Biochemist: The target is pyridoxine 5'-phosphate synthase, a vitamin B6 biosynthesis enzyme from Alphaproteobacteria.

Its sequence: MRISLFVAPDPVQIEAARALNADIVELHTGTWCDLRAAGKDAEAESEFARLAAAAAQAADLGLEVHGGHGLDYVTARQMAGLPQVVELNIGHYIIGEAVFHGLESVIRRMRDVIAHGRTHLRTEQAA

The starting 71-residue minibinder: SERRREFLLEWVRVMKKLREEDPEAEKNGVRIGPKPEGMTVEDAKDPELRERYLERSREYQEELDEVSEEV

This is the structural model for those sequences.
């Protein structure tokens, strides 16, 4: 069984996950998603840059990189553009949407937007 | 719980269908899924909380494996 730690996109927490011999870090996307929902675009861009930097740091340390909390179609697509990210935890949004649209329809759409994000991979980290 | 198992069954059925339609989609892509609540760094420093997390994660994986075999 692999150990996954749910962490802020913070260099100190990434180093701590490595020191604790985690296999996976799940980057907490909640702040980013909240900032986008509040229309705080500059702050959201800054937070996404932290996510990108944390993903790169974690991968450089040999950790598998996941992301989660608050993701929807648009934010999942954008996270999929980070080449280090290999899994997204999107349970709450999918369940809620499935009530209105059916589970297959929602999962199919989510797979489509993630594939689209992946074809536009981000090759530079934001500073 | 019985609600979680029913959701996992439907999830697995859908994923099996979609993977059969496009077997290459996930090779270079991003996997999606609900998964057990993650552990914070602070909780991971406590051996007892760490073991509780590992047990919950194992139980989740066993349930997922069981429903996957049924589908």
């Amino acid at each position: 069984m692999r150990i996954s730690l749910f962490v802020a996109p913070d260099p100190v927490q990434i180093e701590a996950a490595r020191a604790l011999n985690a296999d996976i870090v799940e980057l907490h996307t909640g702040t980013w998603c909240d900032l986008r929902a509040a229309g705080k675009d500059a702050e959201a861009e800054s937070e996404f840059a932290r996510l990108a930097a944390a993903a790169a740091q974690a991968a450089d340390l040999g950790l598998e990189v996941h992301g989660g909390h608050g993701l929807d179609y648009v934010t999942a697509r954008q996270m999929a553009g980070l080449p280090q990210v290999v899994e997204l935890n999107i349970g709450h949004y999918i369940i809620g949407e499935a009530v209105f649209h059916g589970l297959e329809s929602v999962i199919r759409r989510m797979r489509d937007v993630i594939a689209h994000g992946r074809t536009h991979l981000r090759t530079e980290q934001a500073a | 719980s019985e609600r979680r198992r029913e959701f996992l069954l439907e999830w697995v059925r859908v994923m099996k269908k979609l993977r059969e339609e496009d077997p290459e989609a996930e090779k270079n892509g991003v996997r999606i899924g609900p998964k057990p609540e993650g552990m914070t760094v602070e909780d991971a420093k406590d051996p007892e909380l760490r073991e509780r997390y590992l047990e919950r994660s194992r139980e989740y994986q066993e349930e997922l494996d069981e429903v996957s075999e049924e589908v």

Where is the site?

Structural biologist: It spans target strands, including Glu87 to Ile90, and neighbouring helices. All structures and binding effects here are computed, not measured. Each round mutates the binder's current lead, and only improvements carry forward.

Biochemist: Val14 touches target Glu104 and Ile107; Leu54 touches target Ile3. What would you expect from valine 14 to proline and leucine 54 to arginine?

Structural biologist: Expect roughly unchanged binding. Pro14 adds target Leu103 and Arg54 target Met1, perhaps offsetting packing lost elsewhere.

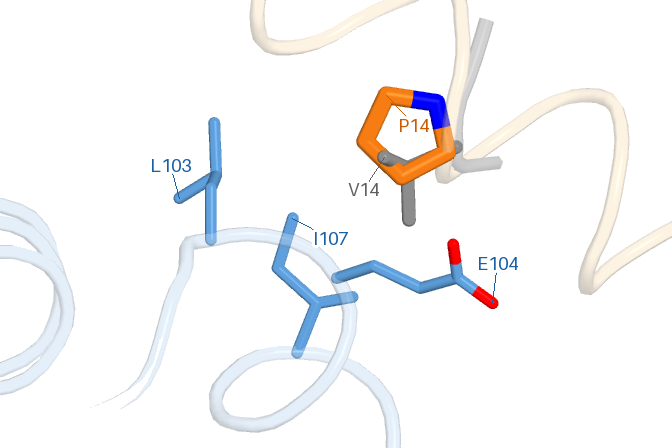
Valine 14 to proline (old gray, new orange), with target Leu103, Glu104 and Ile107 (blue). Only one of the repeated predictions is pictured each time, with dashes for its possible hydrogen bonds; only those that persist from model to model count as bonds in the text.

Biochemist: Glu10 touches target Leu103, and Ala25 grazes target Arg111. Is glutamate 10 to threonine, with alanine 25 to serine and leucine 54 to phenylalanine, worse?

Structural biologist: Yes, it is predicted worse. Ser25 hydrogen-bonds to target Arg111 and Phe54 adds target Met1, but backbone bonds to the target vanish elsewhere, possibly outweighing that.

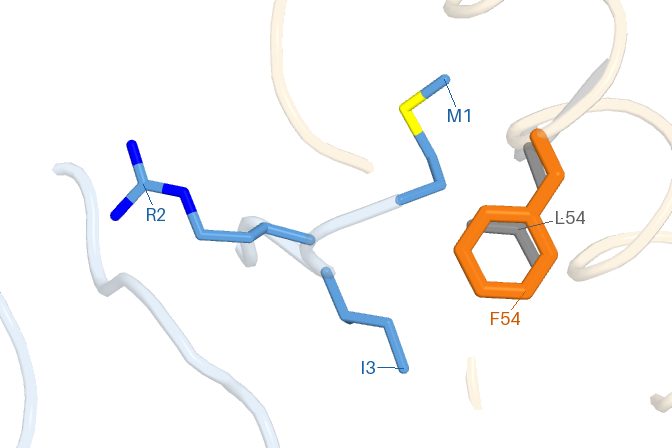
Leucine 54 to phenylalanine, with target Met1 and Ile3.

Biochemist: Phe7 and Trp11 together cover target Ile94, Ile95, Leu103 and Ile107. What happens with phenylalanine 7 to valine and tryptophan 11 to leucine?

Structural biologist: Predicted affinity falls. Val7 only brushes target Ile95, and Leu11 keeps just target Leu103. Smaller side chains probably underfill this hydrophobic patch.

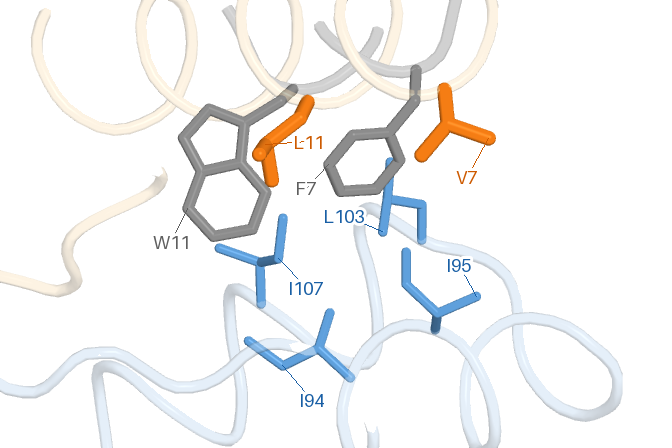
Phenylalanine 7 to valine and tryptophan 11 to leucine, with target Ile95 and Leu103.

Biochemist: Glu21 salt-bridges target Arg108, Arg31 bridges target Glu64 and Glu87, and Ile32 meets target Met110 and Ile114. Would you keep glutamate 21 to methionine, arginine 31 to asparagine and isoleucine 32 to valine?

Structural biologist: Drop them; modelled binding suffers. Asn31 retains backbone pairing and Val32 shifts to target Ile90, but the salt bridges disappear, which may contribute.

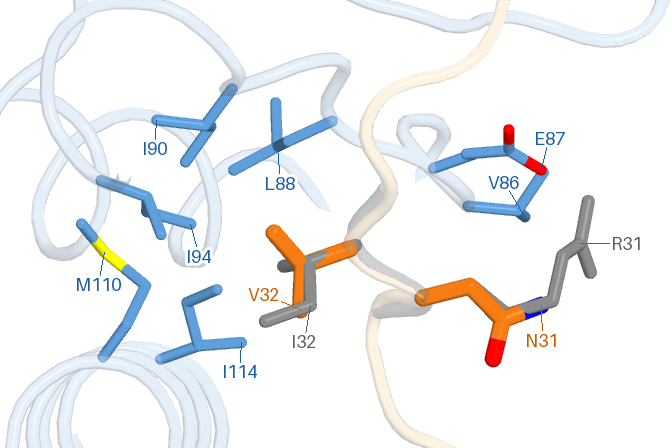
Arginine 31 to asparagine and isoleucine 32 to valine, with target Glu87 and Ile90.

Biochemist: Lys35 bonds with target Glu26, His66 and Asn89. Might isoleucine 32 to threonine with lysine 35 to glutamate weaken binding?

Structural biologist: Yes, weaker binding is predicted. Polar Thr32 hardly engages its hydrophobic surroundings, and Glu35 probably repels target Glu26.

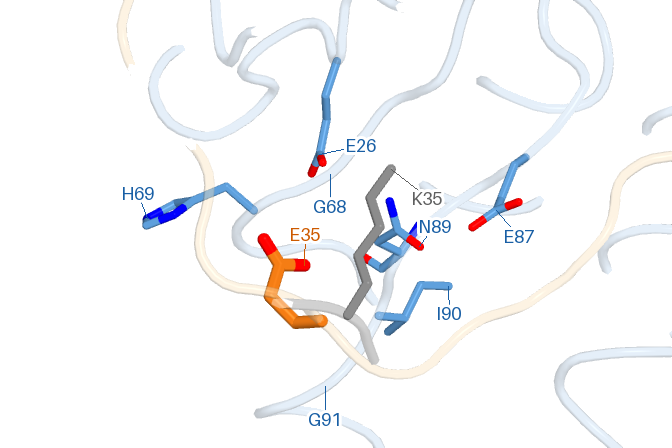
Lysine 35 to glutamate, with target Glu26 and Asn89.

Biochemist: Leu18 rests against target Ile107, Arg108 and Arg111; Gln61 grazes target Met1. Do leucine 18 to tyrosine, lysine 35 to glutamate and glutamine 61 to threonine improve binding?

Structural biologist: No, a predicted regression. Tyr18 hydrogen-bonds to target Glu104 and Arg108, but Glu35 and Thr61 make little or no contact. Lost salt bridges may explain it.

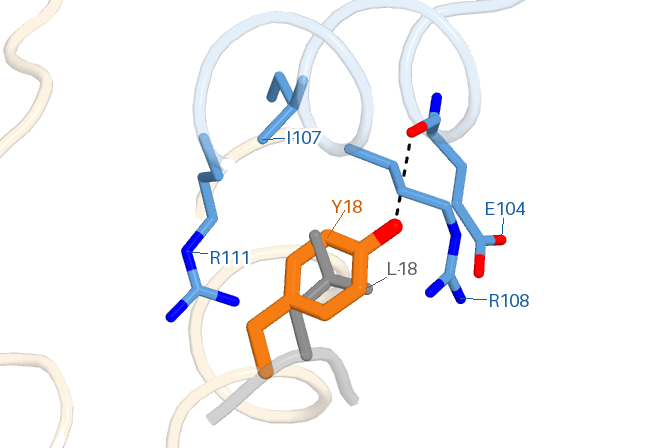
Leucine 18 to tyrosine, with target Glu104 and Arg108.

Biochemist: Met15 skims target Ile107 and Arg111. What would you expect from methionine 15 to asparagine and leucine 18 to alanine?

Structural biologist: Expect weaker binding, likely. Asn15 hydrogen-bonds to target Arg111, but Ala18 seems too short for target Ile107 and Arg108.

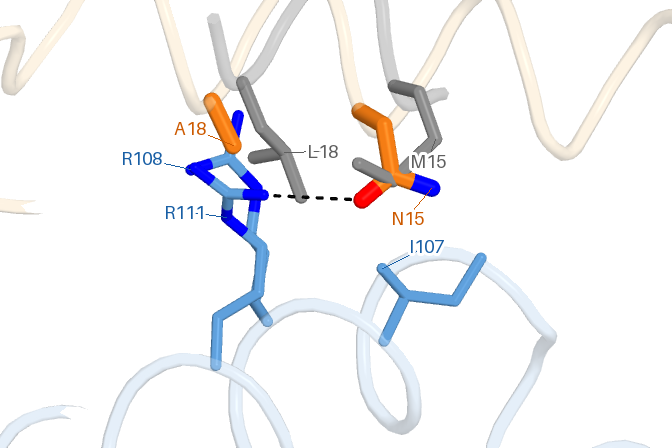
Methionine 15 to asparagine and leucine 18 to alanine, with target Ile107 and Arg111.

Biochemist: At positions already described near target Arg111, are methionine 15 to phenylalanine, leucine 18 to phenylalanine and alanine 25 to aspartate worse?

Structural biologist: Yes, computed binding is worse. Both rings reach target Ile107 and Asp25 bridges target Arg111, but binder Glu26 loses that partner. Polar losses may outweigh the added packing.

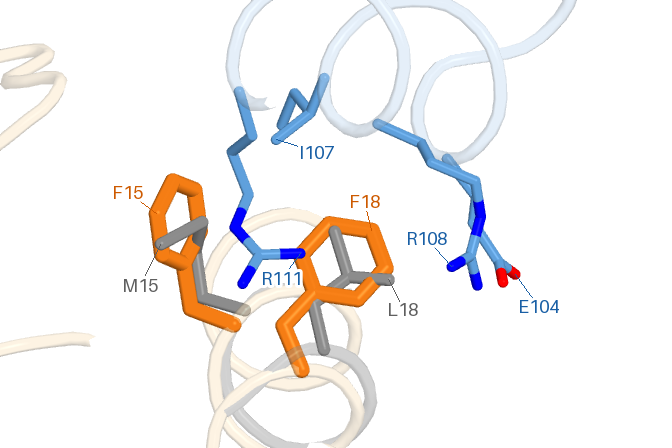
Methionine 15 and leucine 18 to phenylalanine, with target Ile107 and Arg111.

Biochemist: Asn28 makes a backbone hydrogen bond with target Arg118. What happens with asparagine 28 to aspartate and isoleucine 32 to valine?

Structural biologist: Predicted affinity holds steady. Asp28 keeps that bond, and Val32 touches target Ile90 and Ile114, apparently an even trade.

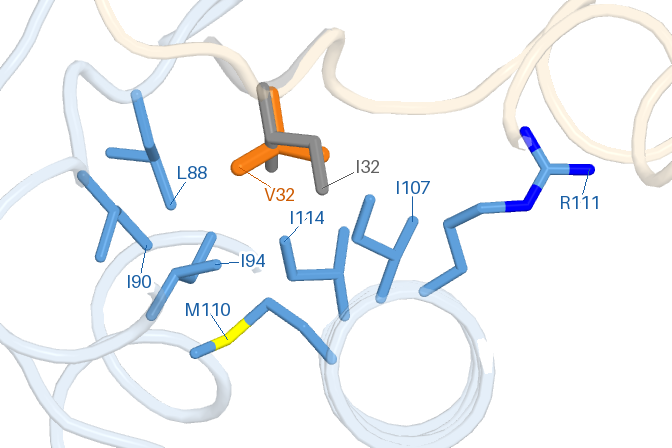
Isoleucine 32 to valine, with target Ile90 and Ile114.

Biochemist: Glu10 meets target Leu103; Arg58 grazes target Met1. Would you keep glutamate 10 to tyrosine and arginine 58 to valine?

Structural biologist: Drop them; predicted binding suffers. Their contacts are unchanged and don't explain why.

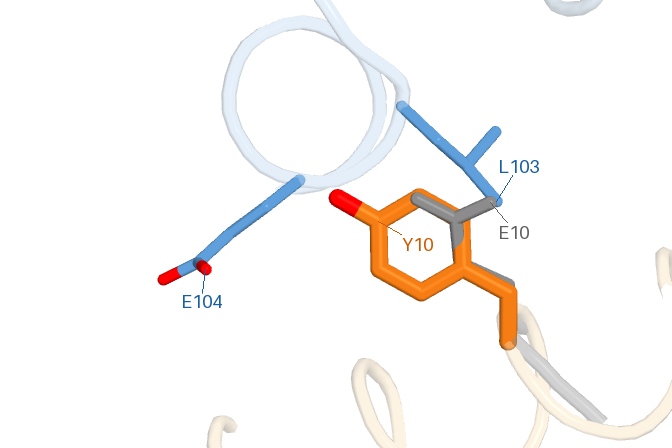
Glutamate 10 to tyrosine, with target Leu103 and Glu104.

Biochemist: Ala25 still skims target Arg111, and Ile32 meets target Met110 and Ile114. Do alanine 25 to lysine and isoleucine 32 to leucine improve binding?

Structural biologist: Yes, a predicted improvement, and this becomes the current lead. Lys25 salt-bridges target Asp112, while Leu32 adds target Ile90 and Ile94. Charge pairing, fuller packing or both could be responsible.

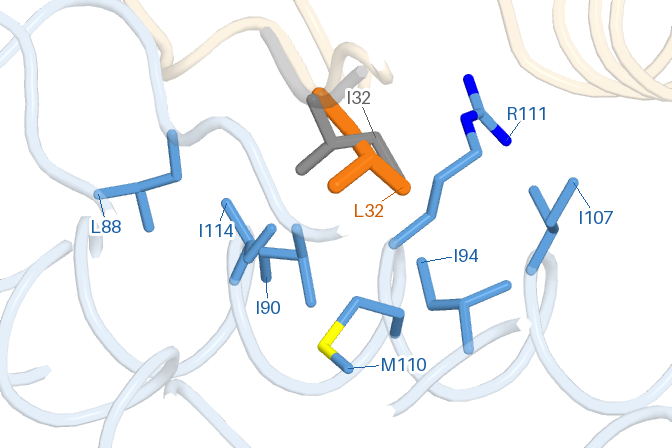
Isoleucine 32 to leucine, with target Ile90, Ile94 and Met110.

Biochemist: Now Glu21 bridges target Arg108, Glu37 hydrogen-bonds to target His69, and Leu54 grazes target Ile3. Might glutamate 21 to aspartate, glutamate 37 to aspartate and leucine 54 to tyrosine weaken binding?

Structural biologist: Yes, in the prediction. Tyr54 contacts target Ile3, but both aspartates seem too short for the old partners, and Asp37 sits near like-charged target Glu26.

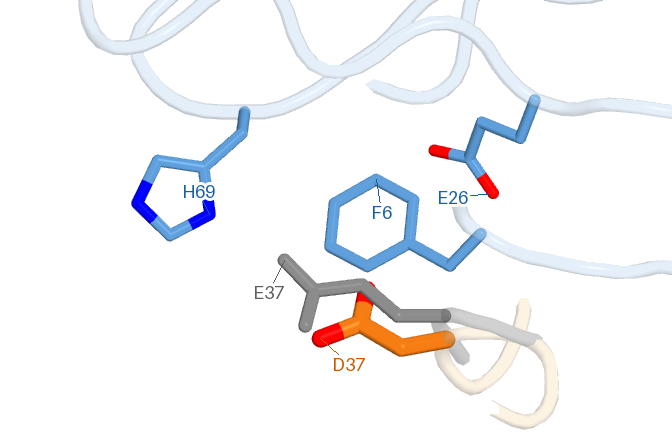
Glutamate 37 to aspartate, with target Glu26 and His69.

Biochemist: Lys35 now bonds with target His66, Glu87 and Asn89; Arg58 touches target Met1. What about reverting leucine 32 to isoleucine, with lysine 35 to arginine and arginine 58 to histidine?

Structural biologist: Expect weaker binding. His58 keeps its contact, but Ile32 loses target Ile90 and Ile94, and Arg35 loses target His66; either could matter.

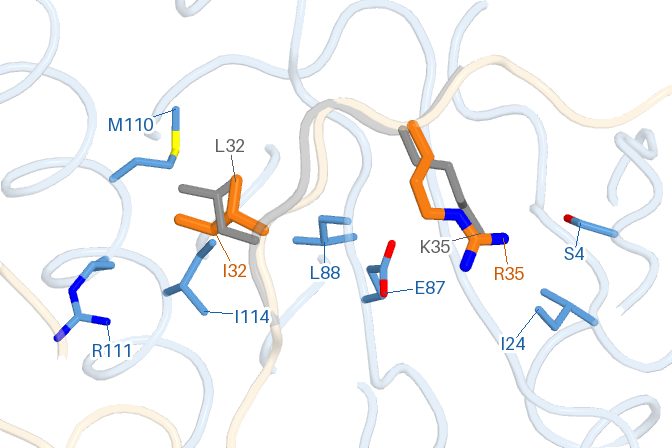
Leucine 32 to isoleucine and lysine 35 to arginine, with target Glu87 and Met110.

Biochemist: Lys45 leans on target Leu20, which binder Arg50 brushes. Are lysine 35 to methionine, lysine 45 to isoleucine and arginine 50 to leucine worse?

Structural biologist: Yes, predicted far worse. The binder shifts: Met35 and Leu50 have no stable partners, and Ile45 lands on target His92 and Ile95. Losing Lys35's polar anchoring may contribute.

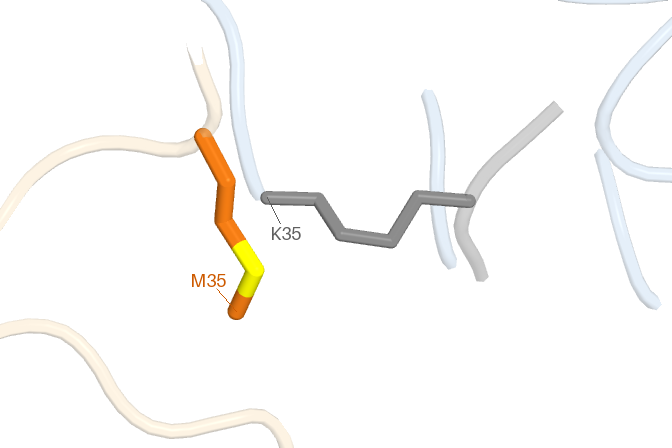
Lysine 35 to methionine, with the old binder overlaid on the new pose.

Biochemist: Trp11 covers target Ile94 and Ile107; Gly38 skims target Phe6 and Glu26. What happens with tryptophan 11 to isoleucine and glycine 38 to methionine?

Structural biologist: Predicted affinity falls sharply. Ile11 trades target Ile94 for Leu103, and Met38 presses against target Phe6 and Glu26. The missing ring or a strained loop could be responsible.

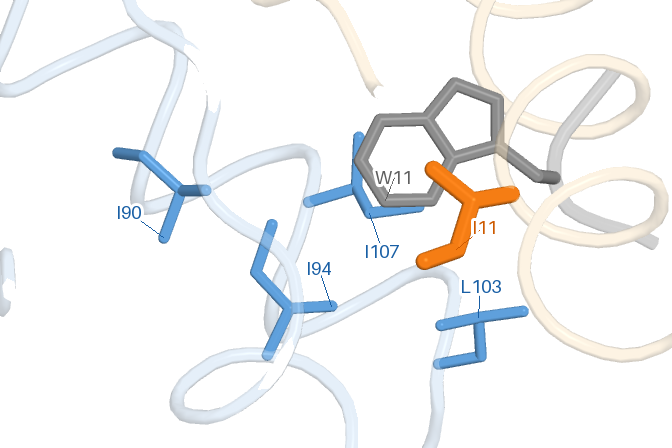
Tryptophan 11 to isoleucine, with target Ile94, Leu103 and Ile107.

Biochemist: Asp22 grazes target Arg111, Gly33 pairs with the target backbone at Leu88 and Ile90, and binder Glu55 lacks a partner. Would you keep aspartate 22 to glutamate, glycine 33 to arginine and glutamate 55 to arginine?

Structural biologist: Keep them; predicted binding improves, so all join the current lead. Glu22 bridges target Arg108 and Arg111, Arg33 adds packing against target Glu87, and Arg55 stays free. Longer reach plausibly helps, though no mutation is isolated.

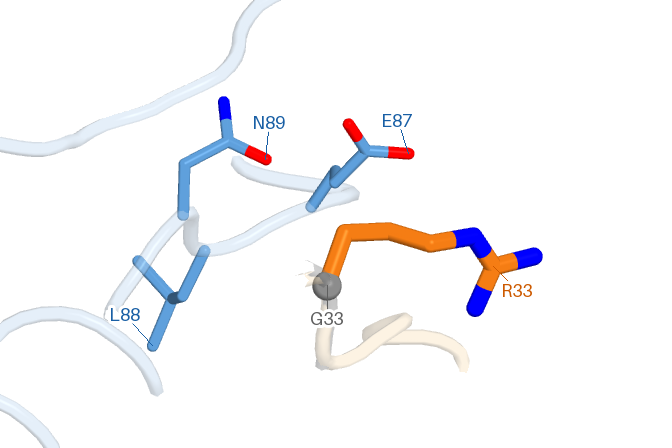
Glycine 33 to arginine, with target Glu87 and Leu88.

Biochemist: Asn28 bonds to target Arg118, binder Gly29 skims it, and Arg31 bridges target Glu64 and Glu87. Might asparagine 28 to glutamine, glycine 29 to tryptophan and arginine 31 to histidine weaken binding?

Structural biologist: Yes, much weaker binding is predicted. Gln28 moves to target Ala115, His31 loses the bridges, and Trp29 contacts little. The loop may need glycine's flexibility.

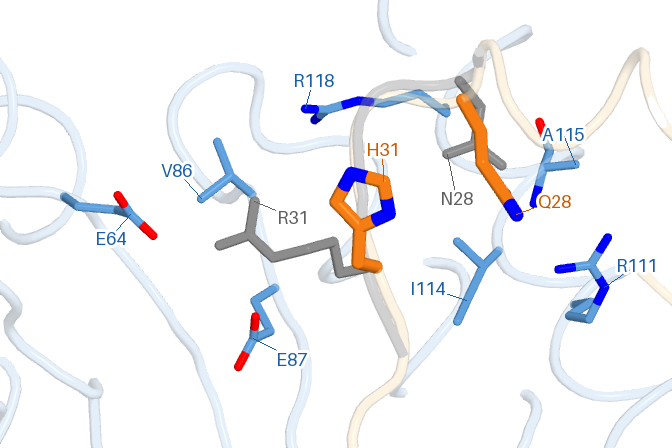
Asparagine 28 to glutamine and arginine 31 to histidine, with target Glu87 and Arg118.

Biochemist: With Gly29 near target Arg118 and Lys45 on target Leu20, do glycine 29 to valine and lysine 45 to tyrosine improve binding?

Structural biologist: No, a computed regression. Tyr45 keeps its contact, Val29 finds none, and binder Glu22 loses its bridges. Replacing glycine may distort the loop.

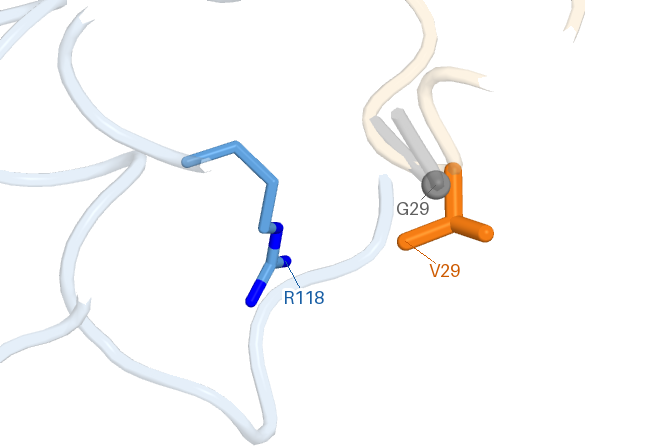
Glycine 29 to valine, with target Arg118.

Biochemist: Asn28 and Arg31 still hold target Arg118, Glu64 and Glu87. What would you expect from asparagine 28 to glutamine and arginine 31 to glutamate?

Structural biologist: Expect roughly unchanged binding. Gln28 keeps its bond; Glu31 loses the bridges, but Arg33 now bridges target Glu87, perhaps compensating. That casts suspicion on Trp29 in the earlier round.

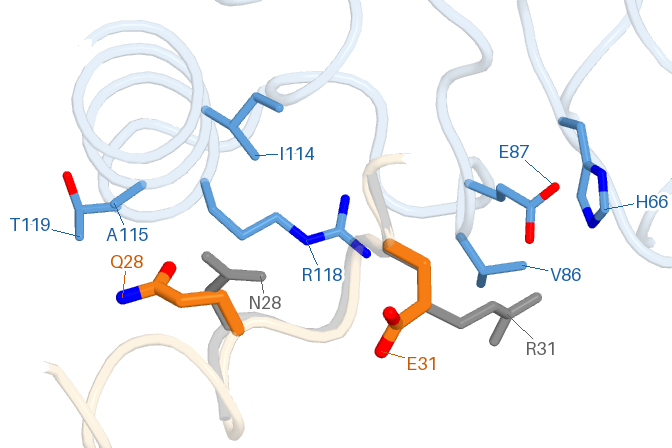
Asparagine 28 to glutamine and arginine 31 to glutamate, with target Glu87 and Arg118.

Biochemist: Which design comes out best?

Structural biologist: The one combining aspartate 22 to glutamate, alanine 25 to lysine, isoleucine 32 to leucine, glycine 33 to arginine and glutamate 55 to arginine. It is predicted to bind better than the start, with a confidently modelled interface.

Its sequence: SERRREFLLEWVRVMKKLREEEPEKEKNGVRLRPKPEGMTVEDAKDPELRERYLRRSREYQEELDEVSEEV

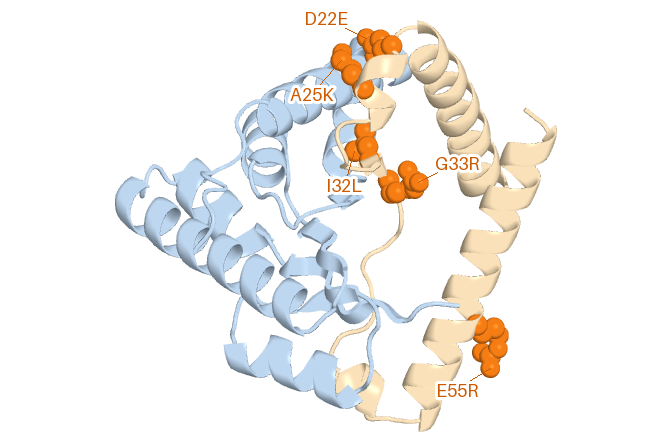
The final complex, target pale blue and binder pale orange, with mutated side chains as orange spheres.

Biochemist: What does this target want from a binder?

Structural biologist: The predictions favor aromatics at binder positions 7 and 11 and leucine at 18, covering the target's hydrophobic helix surfaces. They favor backbone pairing through binder residues 31 to 33, with Leu32 tucked among target Ile90, Ile94, Met110 and Ile114. Around that core, they favor complementary charges: binder Glu21 and Glu22 toward target arginines, Lys25 toward target Asp112, and Lys35 toward target Glu26 or Glu87.

They argue against shrinking the binder's aromatics, shortening Glu21 or Glu37, replacing Lys35, or adding bulk at Gly29. Since every round combines mutations, each single-position preference remains an inference.